# Side-chain requirements of a minibinder against a Sphingomonadaceae phage tail protein

## The starting design and its site

The starting design was an 80-residue minibinder that laid its second and third helices against a largely helical surface of a phage tail protein from Sphingomonadaceae.

Target sequence: MTDATTIDLRTVTLDTPVMRGEQTIASLQVRKPHGGELRGLSLSALLNLEYVALETLLTRVTIPPLIKQEVASLDPSDLIQLGSEIMDFLLPKAAKEALSPNG

Starting design: MDLIEEIEEALEELDEMEKEAEEEGGDDESKFILSIFRYWFNLILELAKKKGKGKSKKLRRIFRKIYRLMRRFFRSIFRQ

Here is the predicted structure of the unmutated complex.
């Protein structure tokens, strides 16, 4: 049981819960994407909240994992909050790569 | 201060950052990242104008995270 020391998790409380049949998902966690999970996704697309890139990544890094239909039905403020956590995870790495030629 | 006013002040601050990037010969990557922050602030601003007080609290949290990231980025590139 290792909080935050192994996986950096961000908890997001949804303004509009996701309904899964009789289940209600009122909050989720977003984890830091692994480098392989970013393969095929444009960093610029994610930072600009381009929907297809964001949808794809959210199905991979949310806990419980959201499906495409559920991402499409998110309240805009919830979607943007999830995107802000992804930006927070990714932006420091981009700044480090700008300062380091090793990338 | 009202959230809308805070966002508008951040956009003015961003205007100055973009001007400095242009005048100091900032590279295209830095200018692109500044444009991302502008996109985010405009998006939050639109939502703040449409949403009630309950959404304002969440939008303020999002705004503060983005603003903090903008300031950190600018200091790392332009030493301010």
């Amino acid at each position: 049981m290792t909080d935050a020391t192994t996986i950096d998790l961000r908890t997001v409380t949804l303004d509009t819960p996701v309904m899964r049949g009789e289940q209600t998902i009122a909050s989720l966690q977003v984890r830091k994407p692994h480098g392989g999970e970013l393969r095929g996704l444009s960093l610029s697309a994610l930072l600009n909240l381009e929907y297809v890139a964001l949808e794809t990544l959210l199905t991979r890094v949310t806990i419980p994992p959201l499906i495409k239909q559920e991402v499409a039905s998110l309240d805009p403020s919830d979607l943007i909050q999830l995107g802000s956590e992804i930006m927070d995870f990714l932006l420091p790495k981009a700044a480090k790569e700008a300062l380091s030629p090793n990338g | 201060m009202d959230l809308i006013e805070e966002i508008e002040e951040a956009l003015e601050e961003l205007d100055e950052m973009e001007k400095e990037a242009e005048e100091e010969g900032g590279d295209d990557e830095s200018k692109f990242i500044l444009s991302i922050f502008r996109y985010w602030f405009n998006l939050i601003l639109e939502l703040a104008k449409k949403k009630g007080k309950g959404k304002s609290k969440k939008l303020r949290r999002i705004f503060r995270k983005i603003y903090r990231l903008m300031r950190r980025f600018f200091r790392s590139i332009f030493r301010q």

All structures were modeled and all outcomes computed, so every effect on binding described here is a prediction rather than a measurement.

Binder helix 2 covered a mostly nonpolar patch formed by target L47, L49, I80, M87 and L91. Helix 3 added I62 and L69 to this packing, while its lysines K55, K58 and K65 met acidic target residues nearby. Each variant was made from the working design, the best obtained up to that point, and compared with it. Substitutions always refer to the binder.

## The nonpolar patch

The first variant was Y39Q+W40V. Binder Y39 had rested on target N48 and L49, while W40 had spanned target L49, I80, G83, S84 and M87 and hydrogen-bonded to the backbone of target L47. The variant underperformed the starting design in silico. Q39 only grazed target N48, and V40 reached just L49 and M87. Valine has neither the breadth of an indole ring nor its NH donor, a plausible cause, although the two substitutions were not separated.

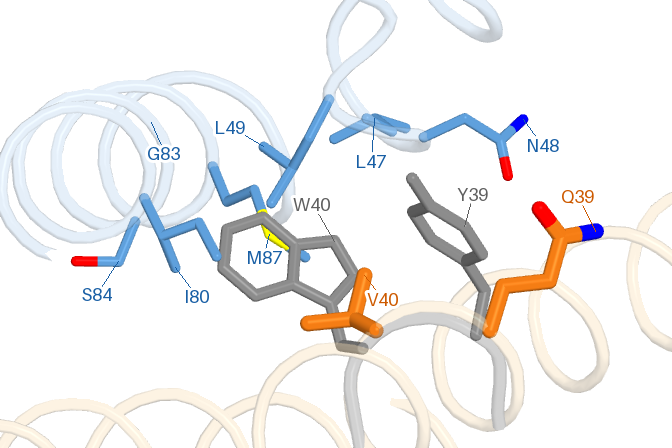
W40V and Y39Q near target L47, N48, L49, I80 and M87, with old side chains in gray, new ones in orange and target residues in blue. The close-ups each come from a single predicted structure, whose polar contacts are dashed; the text counts only contacts that most of the models share.

I36L+W40Q+K65L replaced the same tryptophan along with I36, which lay against target L47 and N48, and K65, which formed salt bridges with target E85 and D88. In silico, it underperformed by a wide margin. The binder could no longer be placed reliably, so no new contacts could be assigned. A polar amide on the nonpolar patch and a leucine beside acidic groups may both have been mismatches.

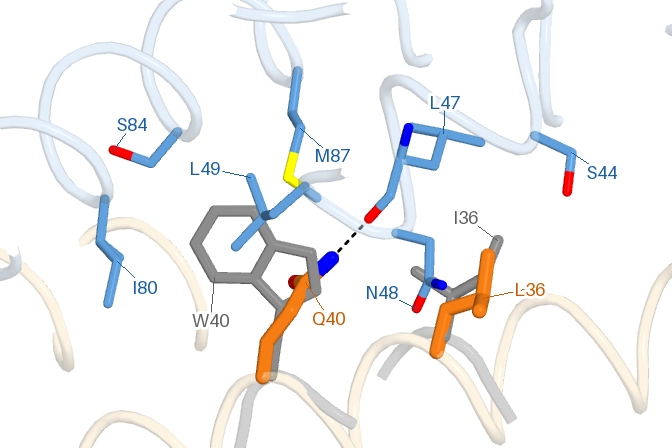
W40Q and I36L beside target L47, N48, I80 and M87.

In I62S+L69I, the original isoleucine had touched target I80 and Q81, and the leucine target M87, D88 and L91. This pair underperformed in silico. S62 made only marginal contact, and I69 kept target D88 and L91 but lost M87. New packing by binder I44, L47 and L59 apparently did not make up for the reduced nonpolar coverage at the substituted positions.

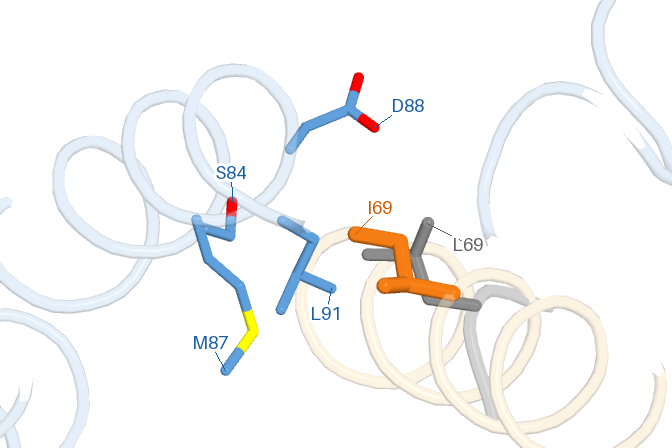
L69I among target S84, M87, D88 and L91.

W40Q+K51V exchanged the tryptophan on the patch together with K51, which had no stable partner on the target. The combination underperformed severely in silico and gave no dependable binding geometry. Because K65 and I36 were intact this time, suspicion fell on the recurring W40Q, though it was never tested alone.

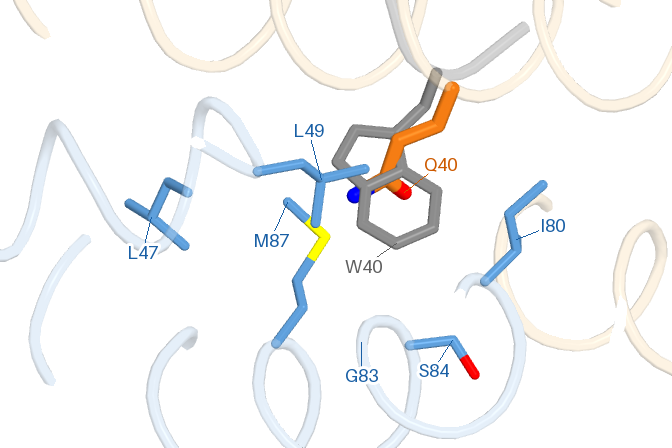
W40Q facing target L47, L49, I80, G83, S84 and M87.

I36Y+W40H put a tyrosine in place of the isoleucine next to target L47 and N48, and a histidine in place of the tryptophan that stretched from target L47 to M87. The result underperformed heavily in silico, again with an uncertain placement. Histidine is aromatic and can donate a hydrogen bond, but it may have been too small and polar for the patch. Crowding by the tyrosine was also possible.

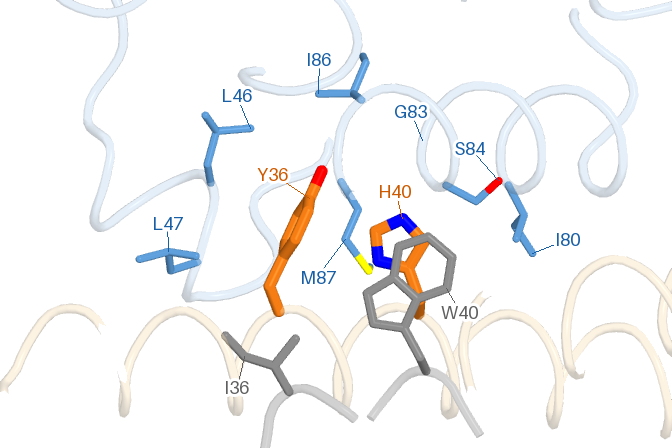
W40H and I36Y with target L46, L47, I80, I86 and M87.

## The acidic rim and adjoining packing

The single substitution K51Y, still made on the starting design, changed a helix 2 lysine that lacked any persistent target contact. It outperformed that design in silico and became the working design. Y51 lightly brushed target D75 and P76. A ring may have covered this edge better than a flexible lysine, but such faint contact explained the gain only in part.

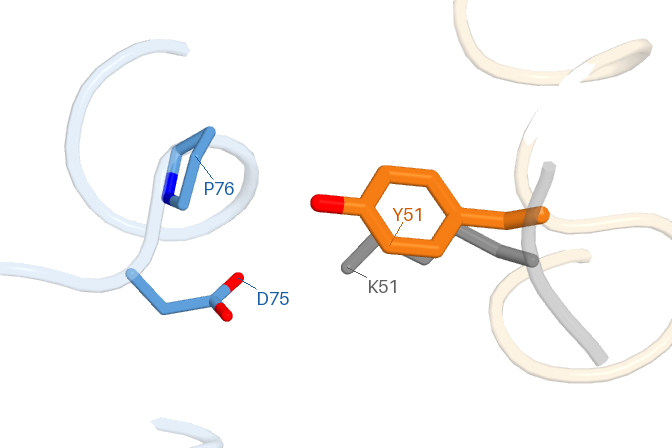
K51Y next to target D75 and P76.

D27I+F37I+K58Y altered three separate regions. The loop residue D27 had no regular partner, and F37 lay on target M87 and L91. K58 formed salt bridges with target D15 and D78 and hydrogen bonds with Q81 and the T13 backbone. The variant greatly underperformed the working design in silico. Neither isoleucine engaged the target steadily, and Y58 hydrogen-bonded to target D78 and Q81 but could not form salt bridges. Lost charge pairing, lost aromatic packing or both could have been responsible.

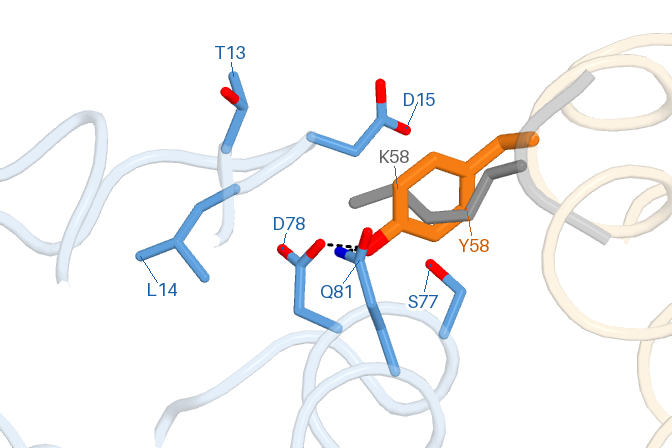
K58Y among target T13, D15, S77, D78 and Q81.

I36M+K65N changed the isoleucine touching target L47 and the lysine paired with target E85 and D88. In silico, the variant underperformed. M36 still met target L47, whereas N65 hydrogen-bonded to target S84 and no longer engaged either acid. The short, neutral asparagine was therefore the likelier source of the decline.

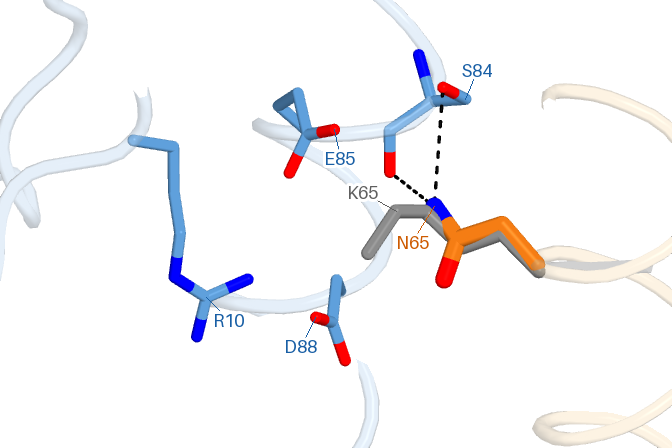
K65N near target R10, S84, E85 and D88.

L69F alone enlarged the leucine that sat against target M87 and L91. It underperformed in silico. The phenylalanine touched target D88 and L91 but lost M87, as isoleucine had earlier. This suggested that the position depended on the shape of leucine as well as on its hydrophobicity.

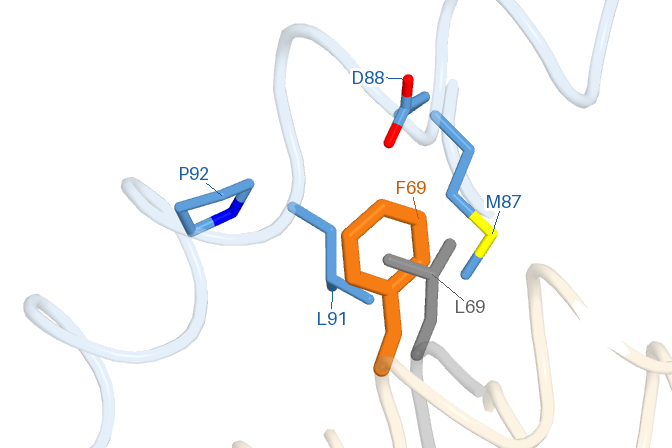
L69F beside target M87, D88, L91 and P92.

L43R+K55G+F73W replaced a leucine on target I80, a lysine salt-bridged to target D15 and D75, and a phenylalanine on target A95. It underperformed sharply in silico, and no trustworthy arrangement of the complex emerged. Possible causes included a charge placed beside nonpolar I80, a bulkier ring at binder position 73, and a glycine that removed charge pairing and could loosen helix 3.

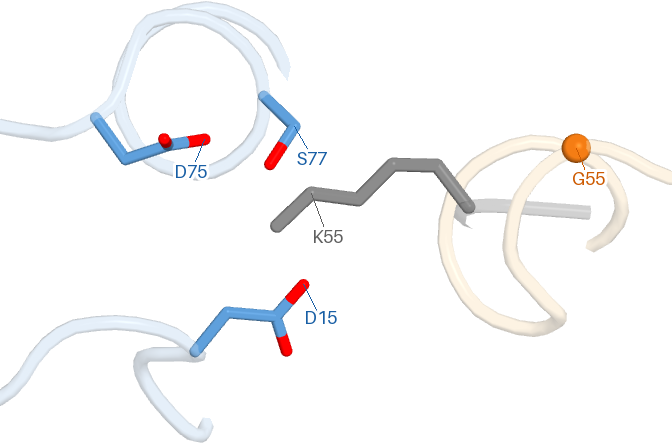
K55G near target D15, D75 and S77, with the variant superimposed on the earlier design's pose.

In F32N+K58W+L69F, the outgoing residues had contacted target S44, the polar cluster around D15 and D78, and the M87 and L91 pair, respectively. This variant underperformed in silico by a large margin. N32 scarcely reached target S44, W58 kept only packing against S77 and Q81, and F69 lay on L91, P92 and A95. Binder I62 and I66 gained contacts, but F37, W40 and K55 each gave up a partner. Loss of the K58 network probably added to the cost already seen for L69F.

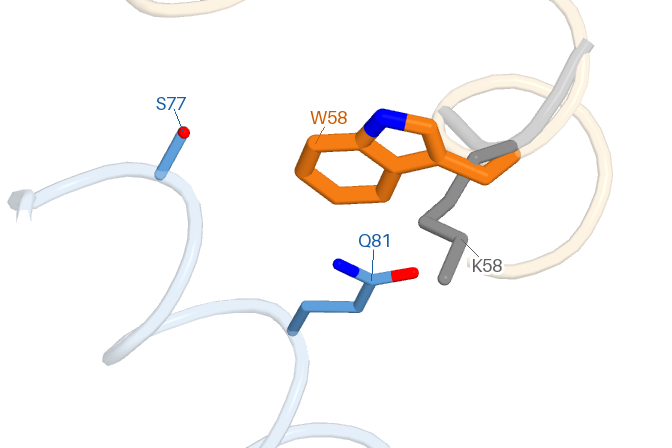
K58W by target S77 and Q81, with the old binder superimposed on the new pose.

K55N+L69K removed the lysine paired with target D15 and D75 and introduced another where leucine had covered target M87 and L91. The exchange underperformed in silico. N55 made no lasting contact, and K69 formed a salt bridge with target D88 and kept L91 but lost M87. The new ion pair apparently did not repay these losses, and the working design still carried only K51Y.

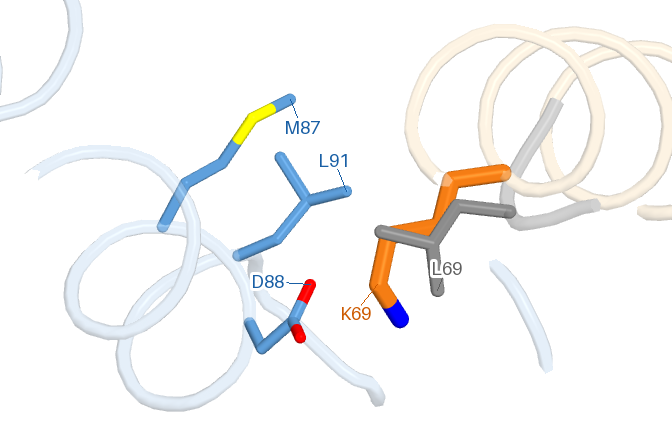
L69K with target M87, D88 and L91.

## The start of helix 2 and the face of helix 3

D27T+I36A changed the unengaged loop aspartate and shortened the isoleucine on target L47. Together they outperformed the working design in silico, and both were carried forward. T27 hydrogen-bonded to the backbone of target A98, while A36 just skimmed target L47 and N48. Binder I33, I66 and F73 gained packing on target A94, S84 and L91, respectively, although Y39 lost a hydrogen bond to the N48 backbone and L43 lost I80. The smaller side chain may have let the helices settle differently, but its effect could not be separated from that of T27.

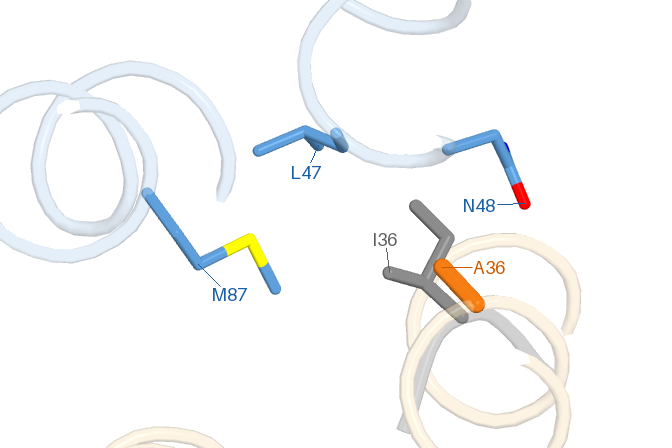
I36A near target L47, N48 and M87.

F32D+S56D introduced aspartates at F32, which lay against target S44 and N48, and at S56, which had no consistent contact. The variant outperformed in silico and became the working design. Neither aspartate engaged the target steadily, so the contacts did not explain the improvement. The phenylalanine's packing on that polar edge was evidently dispensable.

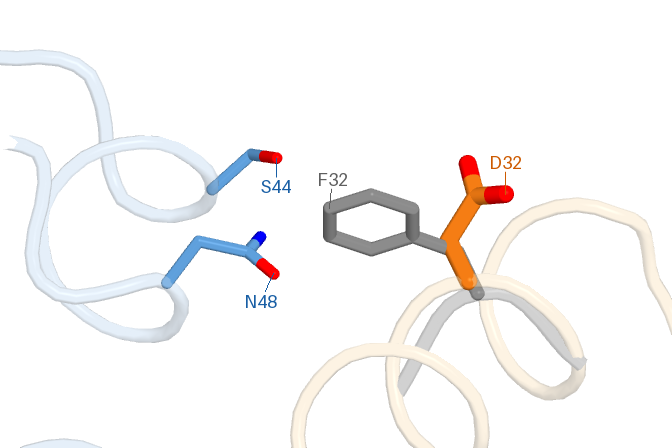
F32D beside target S44 and N48.

E29A+I62V+K65H altered a glutamate on target A98, an isoleucine on target I80 and Q81, and the lysine that paired with target E85 and D88 while lying close to the positive R10. In silico it outperformed the working design, and all three substitutions were retained. A29 and V62 kept their predecessors' partners. H65 hydrogen-bonded to target S84 and D88 and stayed against E85, and binder R72 gained a salt bridge with D88, while Y39, K55 and K58 shed some packing. Histidine may have eased repulsion from target R10 while still engaging the acids, which asparagine had not done, though its contribution was not isolated.

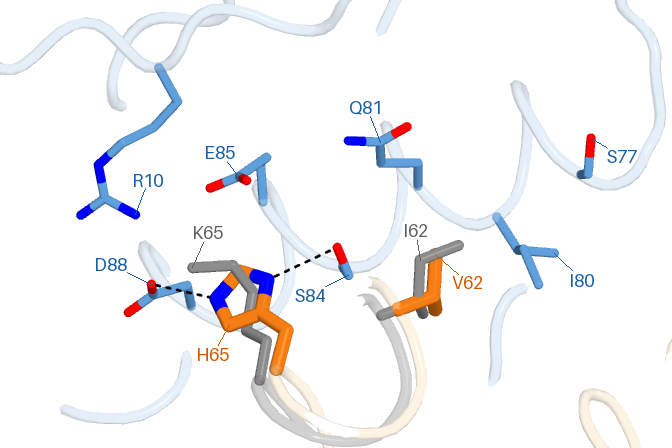
K65H and I62V among target R10, I80, Q81, S84, E85 and D88.

## The periphery

D2S changed a residue near the binder's N terminus that had no sustained contact with the target. It performed about as well as the working design in silico and was not adopted. The serine was likewise uninvolved, consistent with its distance from the interface.

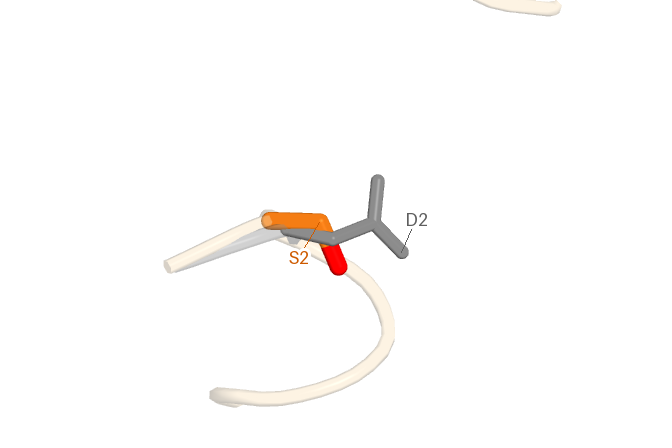
D2S, with no target residue close enough to be drawn.

G26K+I33V replaced a loop glycine without a stable partner and an isoleucine resting on target A94. The in silico outcome was essentially unchanged, so the working design was kept. K26 found no regular partner, V33 lightly touched target L47, L91 and A94, and binder F73 gained contact with target A98. These small packing changes may have offset one another.

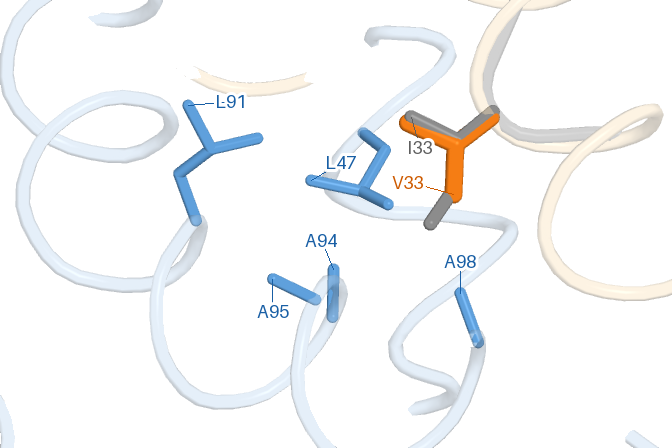
I33V near target L47, L91, A94 and A95.

D28R reversed the charge of a helix 2 residue that did not steadily touch the target. It roughly matched the working design in silico and was not carried forward. R28 also remained unengaged, suggesting that charge mattered little there.

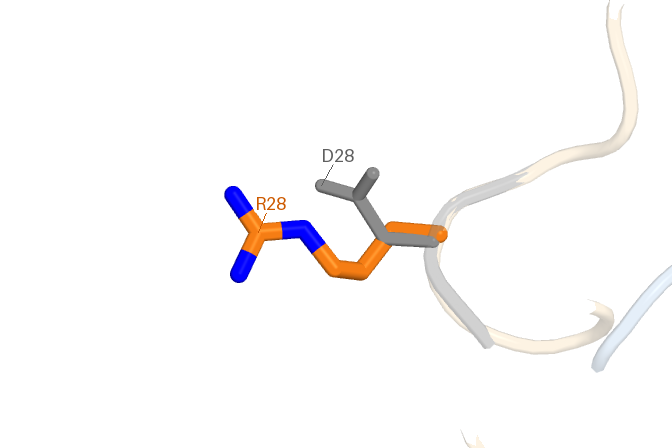
D28R, with no target residue within drawing distance.

## The resulting interface

The best design overall carried D27T+E29A+F32D+I36A+K51Y+S56D+I62V+K65H. It far outperformed the starting design in silico, and its interface was predicted with confidence. In this model, binder Y51 hydrogen-bonded to target D75 and lay against S77.

Final design: MDLIEEIEEALEELDEMEKEAEEEGGTDASKDILSAFRYWFNLILELAKKYGKGKDKKLRRVFRHIYRLMRRFFRSIFRQ

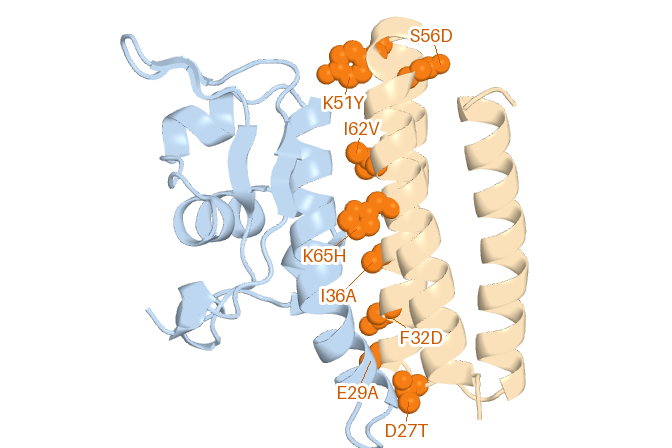
The whole final complex, with the target in pale blue, the binder in pale orange and side chains that differ from the start as orange spheres.

The predictions favored a closely fitted nonpolar center. Binder W40 covered the patch between target L49, I80 and M87 while hydrogen-bonding to the target L47 backbone. F37 and L69 covered target M87 and L91, and valine or isoleucine at position 62 met target I80. At the acidic rim, the favored designs kept lysines at binder positions 55 and 58 near target D15, with tyrosine at 51 and histidine at 65. Toward the start of helix 2 they carried small side chains at 29 and 36 and a hydrogen-bonding threonine at 27, and needed no aromatic ring at 32.

The predictions argued against smaller or more polar residues at binder position 40, replacements of L69 that gave up target M87, and removal of positive charge at 55 or 58. Variants with serine at 62, or leucine or asparagine at 65, were also disfavored. Among these preferences, only K51Y and L69F were tested singly, so the rest remain inferences from combined substitutions.